# Editing a nanobody against a DUF4365 protein

A lone histidine sits midway along a patch of helix on the DUF4365 domain-containing protein from Armatimonas, among a mix of hydrophobic and polar side chains. That helix, with nearby loops and strands, is the site for the nanobody (VHH) edited here. Every structure and outcome below reflects how a prediction model sees the interface, and none comes from an experiment.

Target sequence: MLRITEGTRRTREHILADLSIVHAESMIIPQGHVVERLSNDYGYDLRLITFTETGFLEPDHILIQVKATDNPKFLADRSAIAFELERKHLWTWSRELSPIILILYDASESRAYWLQLTRPELRMLAQTNQATCTVHLPTNQIFDPDAVETIRQIKNDLVAFYERQTTHG

Starting nanobody: QVQLVESGGGLVRTGGSLRLSCAASGSFSSIDLAKWYRQAPGLQREWIATIGRSGAVIYASSVEGRFTGSRENEETVYLYLNNLEPEDTAVYYCEVFIRARGKFYWGQGTQVTVSS

The two are predicted to dock like this:
Amino acid sequence: MLRITEGTRRTREHILADLSIVHAESMIIPQGHVVERLSNDYGYDLRLITFTETGFLEPDHILIQVKATDNPKFLADRSAIAFELERKHLWTWSRELSPIILILYDASESRAYWLQLTRPELRMLAQTNQATCTVHLPTNQIFDPDAVETIRQIKNDLVAFYERQTTHG
Amino acid sequence: QVQLVESGGGLVRTGGSLRLSCAASGSFSSIDLAKWYRQAPGLQREWIATIGRSGAVIYASSVEGRFTGSRENEETVYLYLNNLEPEDTAVYYCEVFIRARGKFYWGQGTQVTVSS
Repeated sequence: MLRITEGTRRTREHILADLSIVHAESMIIPQGHVVERLSNDYGYDLRLITFTETGFLEPDHILIQVKATDNPKFLADRSAIAFELERKHLWTWSRELSPIILILYDASESRAYWLQLTRPELRMLAQTNQATCTVHLPTNQIFDPDAVETIRQIKNDLVAFYERQTTHG
Repeated sequence: QVQLVESGGGLVRTGGSLRLSCAASGSFSSIDLAKWYRQAPGLQREWIATIGRSGAVIYASSVEGRFTGSRENEETVYLYLNNLEPEDTAVYYCEVFIRARGKFYWGQGTQVTVSS
């Protein structure tokens, strides 16, 4: 075995990023869905592709950004966690038609929270000149298997909404 | 066809040490994520450590500095319990995610009892 004592070393941030991704995958895969890891260059970490309970592919997908922290910034009443979004992705995200989900992994408790970044909210944030963009993840939105089903329904409702518009158009 | 075996619990005096083991066996039993929990009588289950595929470990603040998690290989992880106190008395559980199987597995738990 080589003894390696110099060179590039894994940081805690690298470790948390890895663990947070595997945590999210572990909630998705048992539900019978497919999750793909994506390049960091495009502002999404995971793509969720859902299937019916009988294994048929459902249309569209869900785009997921995963963040990790050792120190979540709870509001005083602990109803939500304040999180600052990176502005560099806001313009692209505001034009994304598929649902975008933010997952925040709390390494201090091995638990994750989620929030849908809605298109109207993202457009509003993208058009301001504010230096920071803070969103709030409700603490009752635990990213667990039930959340995966809820997120699947958000996507399916959006697909149904678009289909109704074309039927009436 | 995956079997998960926990071992290493027992009776130990205050200040003592134990090594808990969590081993998966069977086809396609590589552990992607292992979580250690403990539960004392009358209390809620407490998360204490998570071990990733690379061997990276994160700890709950209640055990950091005293407990050390490690990965022996793809199918086996350990939890070293050092400087044990009576408050550490609990049943210790291992929960693992095996990606090749697409699901979680539990052990039956192993009792740790710390006497003064």

Residues are numbered sequentially along each chain, with no antibody numbering scheme. Each round edits the parent, the best design so far, and is judged against it.

## CDR3 and CDR2 at opposite ends of the helix

The binder's G102, in CDR3, only grazes target I29 and P30. What does G102I do? It is predicted to be strongly damaging, and the variant has no reliable placement on the target. A branched side chain may not fit here, even beside hydrophobic neighbours.

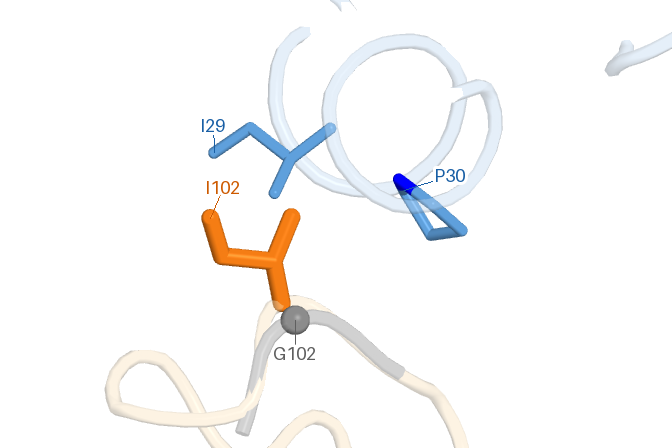
G102I overlaid on the parent's pose near target I29 and P30, with the old side chain in gray, the new one in orange and target residues in blue. These views use one predicted model apiece and draw its polar contacts as dashes; the description keeps to bonds found in a majority of the models.

In CDR2, the binder's I58 nestles against target L19, Y105 and A107. How does I58L fare? Computed binding goes down sharply, and the model cannot settle on a complex. Leucine is as large as isoleucine and similarly greasy, which suggests that the position of the branch matters.

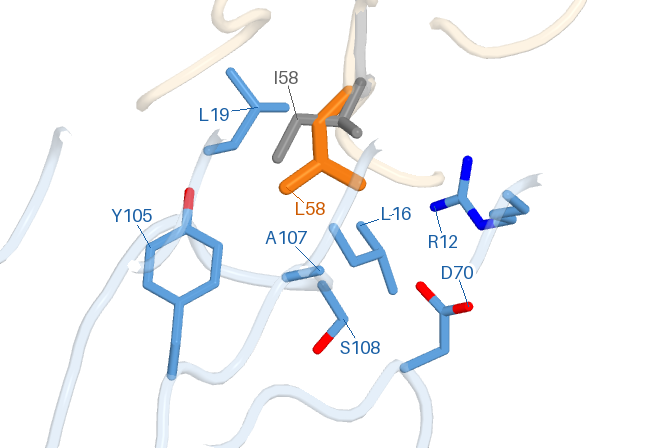
I58L overlaid on the parent's pose, with target residues including L19, Y105 and A107.

What about G102R, which puts a long, charged side chain where the binder's glycine skims target I29 and P30? It ranks far worse, with no trustworthy pose. Isoleucine and arginine differ so much chemically that their bulk, or lost loop flexibility, is the likelier problem.

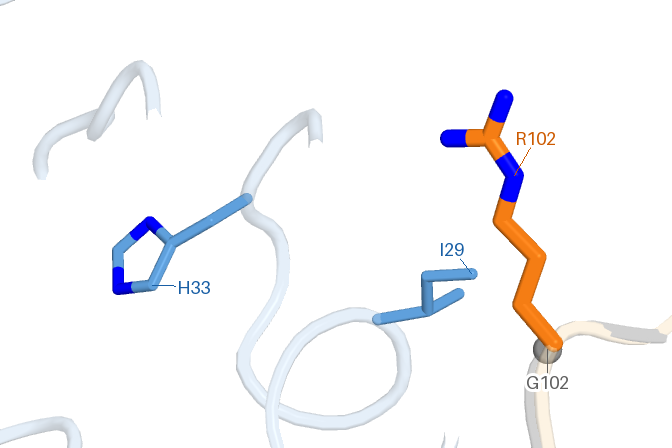
G102R superimposed on the parent's pose beside target I29 and H33.

The binder's S54, in CDR2, hydrogen-bonds to target R10. What follows from S54W? Predicted binding is much weaker, and the docking becomes uncertain. Tryptophan can stack against arginine, but its large ring may be hard to accommodate here.

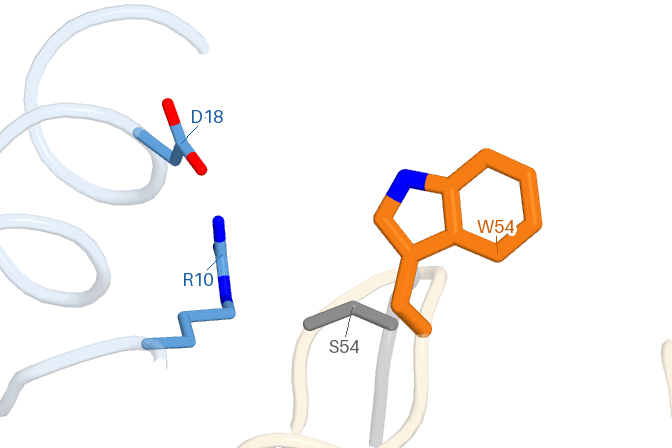
S54W with target R10 and D18.

How does I58S, a small polar side chain in the binder's spot against target L19, Y105 and A107, compare? It is predicted to be highly deleterious, leaving no dependable interface to inspect. Together with the leucine result, this suggests that the patch needs both the hydrophobic bulk and the shape of isoleucine.

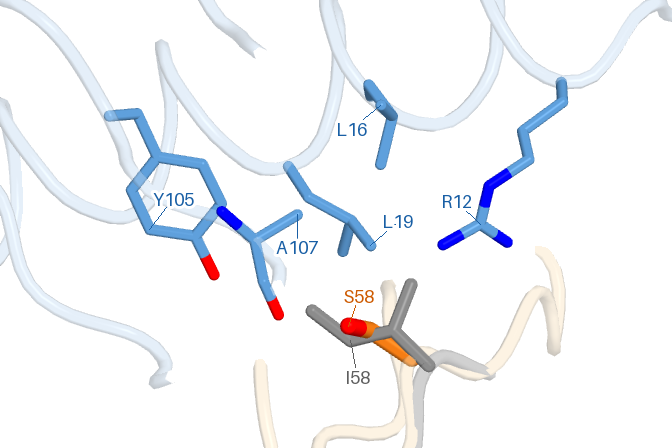
I58S overlaid on the parent's pose, with target residues including L19, Y105 and A107.

## CDR1 and the face of the helix

The binder's F28, in CDR1, makes no consistent contact with the target. What happens with F28G? The design ranks far worse, and its position on the target is unresolved. Contacts do not explain this, though the ring might support the loop's shape.

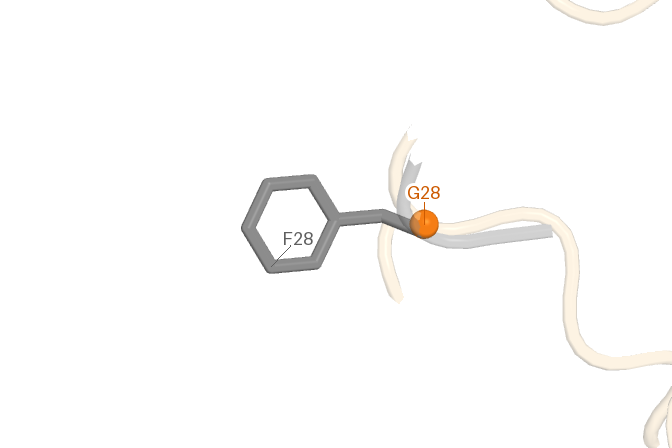
F28G overlaid on the parent's pose, with no target residue near enough to draw.

The binder's L33 rests against target V22, while its S54 hydrogen-bonds to target R10. What does L33Y/S54V bring? Computed binding drops steeply, and no convincing complex emerges. Tyrosine may crowd the helix, and valine cannot make serine's side-chain hydrogen bond, but this round cannot separate the two edits.

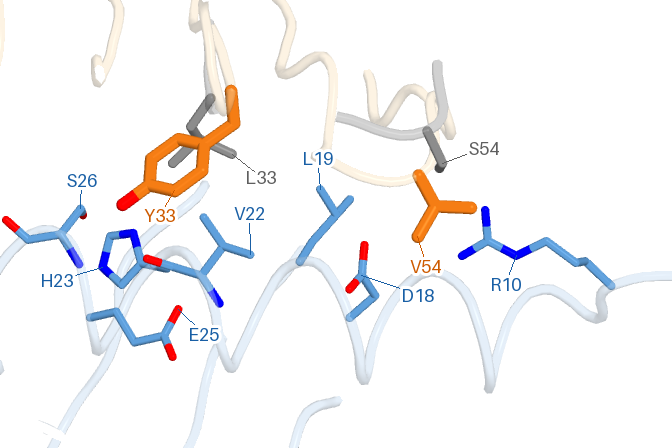
L33Y/S54V superimposed on the parent's pose, with target residues including R10, V22 and H23.

In CDR3, the binder's F97 lies across target S26, I29 and P30. How does F97I turn out? It is predicted to be severely damaging, with the binding geometry left undefined. A shorter, branched side chain probably cannot cover the surface that the flat ring spans. The starting design remains the parent.

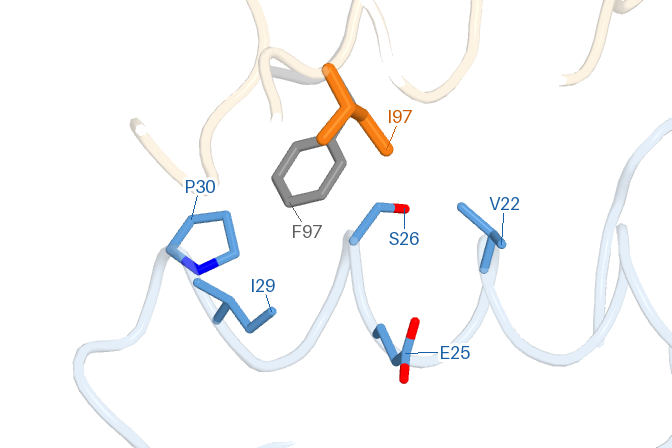
F97I overlaid on the parent's pose near target V22, E25, S26, I29 and P30.

## Around target R10, L19 and H23

The binder's A56, in CDR2, touches target I15. What is the effect of A56D? Predicted binding is much stronger, and this design becomes the parent. D56 keeps the I15 contact and also lies against target R10, forming a salt bridge with it, while the binder's S54 loses its hydrogen bond to that arginine. The charge pair seems to more than repay the loss.

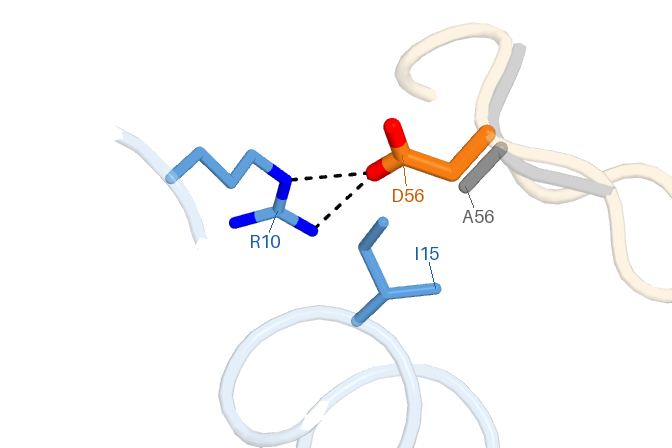
A56D with target R10 and I15.

Nearby, the binder's G52 just brushes target L19. Where does G52P lead? It ranks far worse than the new parent and cannot be placed with confidence. Proline restricts the backbone where glycine allows unusual angles, so it may distort CDR2.

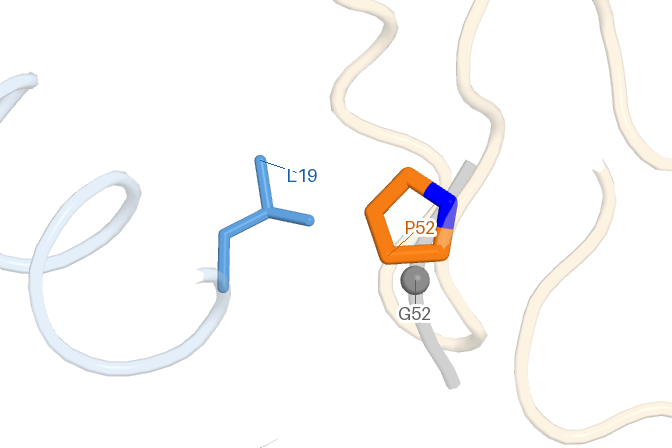
G52P beside target L19.

The binder's K35, in CDR1, hydrogen-bonds to the target's histidine, H23. What comes of K35Y? Computed binding goes far down, with no clear docked arrangement. A rigid ring probably cannot reach the histidine the way a slender, flexible lysine does.

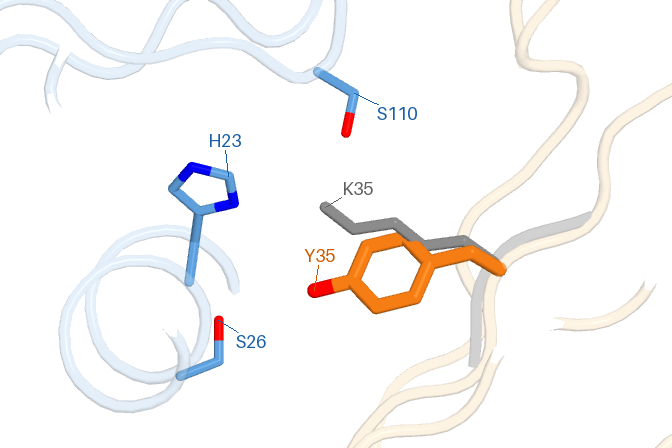
K35Y overlaid on the parent's pose near target H23, S26 and S110.

## The rim and the helix from V22 to P30

In the parent, the binder's S54 now only grazes target R10, and its G102 skims target I29 and P30. How does S54N/G102A do? The pair is predicted to be beneficial, and both edits join A56D in the parent. N54 stays in marginal contact with R10, while A102 settles against I29. A methyl group may fit where larger side chains did not, but neither edit is tested alone, so neither can claim the gain.

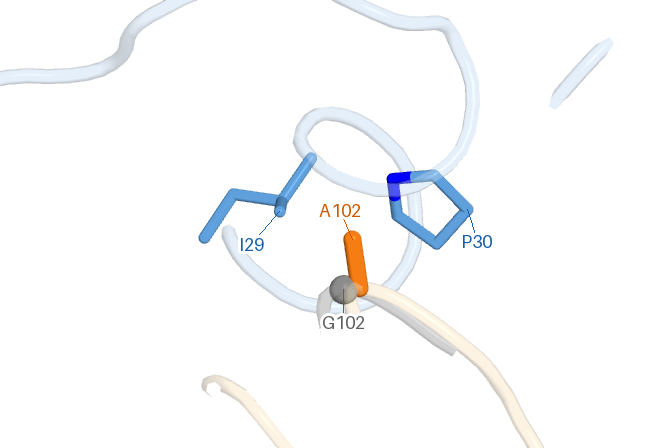
G102A with target I29 and P30.

The binder's R99, in CDR3, forms a salt bridge with target E25, touches I29 and sits near the like-charged R37. What does R99K change? Predicted binding is weaker, so arginine stays. Lysine keeps the same partners, including the nearby positive charge, so the contacts do not account for the drop.

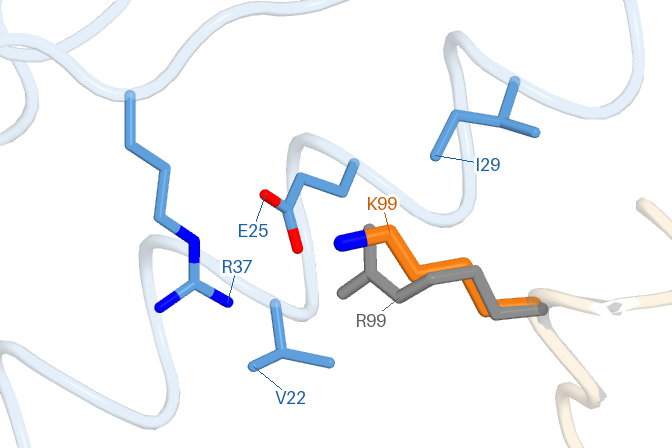
R99K with target V22, E25, I29 and R37.

What happens when L33F alone replaces the binder's leucine against target V22? The edit is predicted to be strongly deleterious, and the model finds no secure pose. Both designs with an aromatic residue here fare badly, which is consistent with too little room for a ring.

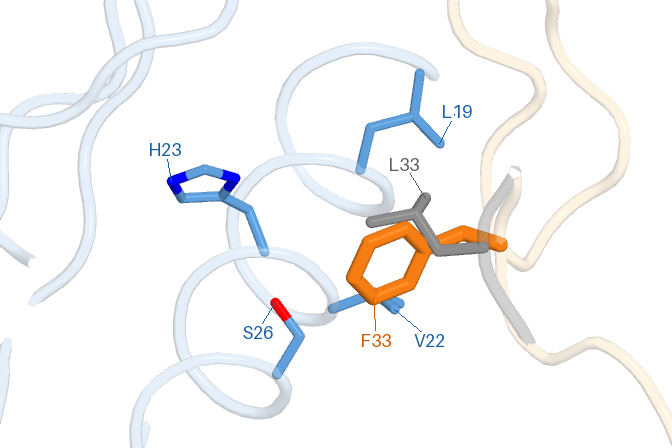
L33F superimposed on the parent's pose near target L19, V22, H23 and S26.

The binder's F104, in CDR3, leans on target S26. How does F104I compare? It ranks better and is carried forward. I104 still touches S26, and the binder's F97 gains contacts with target V22 and E25, while its R99 and A102 lose theirs with target I29. The smaller side chain may let CDR3 shift so that F97 sits more fully against the helix.

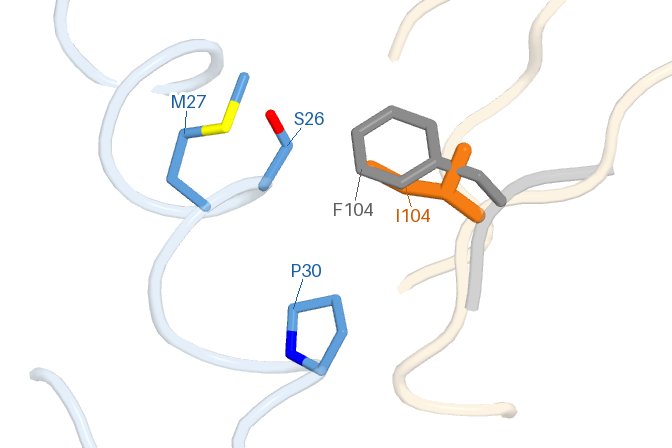
F104I with target S26, M27 and P30.

## The whole interface

The best design carries S54N/A56D/G102A/F104I. It ranks far better than the start, and its interface is predicted with confidence.

Final nanobody: QVQLVESGGGLVRTGGSLRLSCAASGSFSSIDLAKWYRQAPGLQREWIATIGRNGDVIYASSVEGRFTGSRENEETVYLYLNNLEPEDTAVYYCEVFIRARAKIYWGQGTQVTVSS

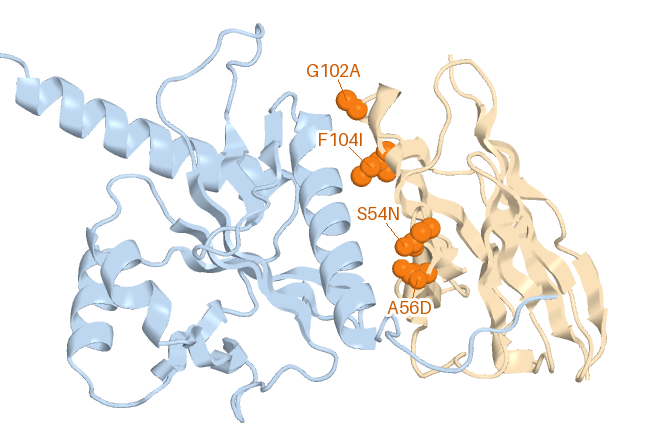
The final complex, with the target in pale blue, the binder in pale orange and the side chains changed by S54N/A56D/G102A/F104I as orange spheres.

The predictions favor closely fitted hydrophobic side chains along the target helix. That means isoleucine at binder position 58 against target L19, Y105 and A107, leucine at 33 against V22 and H23, and an aromatic ring at 97 reaching from V22 to P30. At binder position 104, isoleucine is preferred to phenylalanine.

Around that core, they favor polar partners. The clearest gain comes from aspartate at binder position 56, which pairs with target R10 despite ending up near the like-charged D18. Arginine is preferred to lysine at 99, opposite target E25, and lysine to tyrosine at 35, opposite target H23. The binder's W47 covers target S108, E109 and S110, and its T50 hydrogen-bonds to S110, though no round tests either. Asparagine at 54 and alanine at 102 are favored as a pair.

On the binder, the predictions argue against bulky side chains at 54 and 102, rings at 33 and 35, proline at 52 and glycine at 28. They also discourage treating similar residues as interchangeable: at position 58, moving a single methyl group is enough to lose the modelled complex.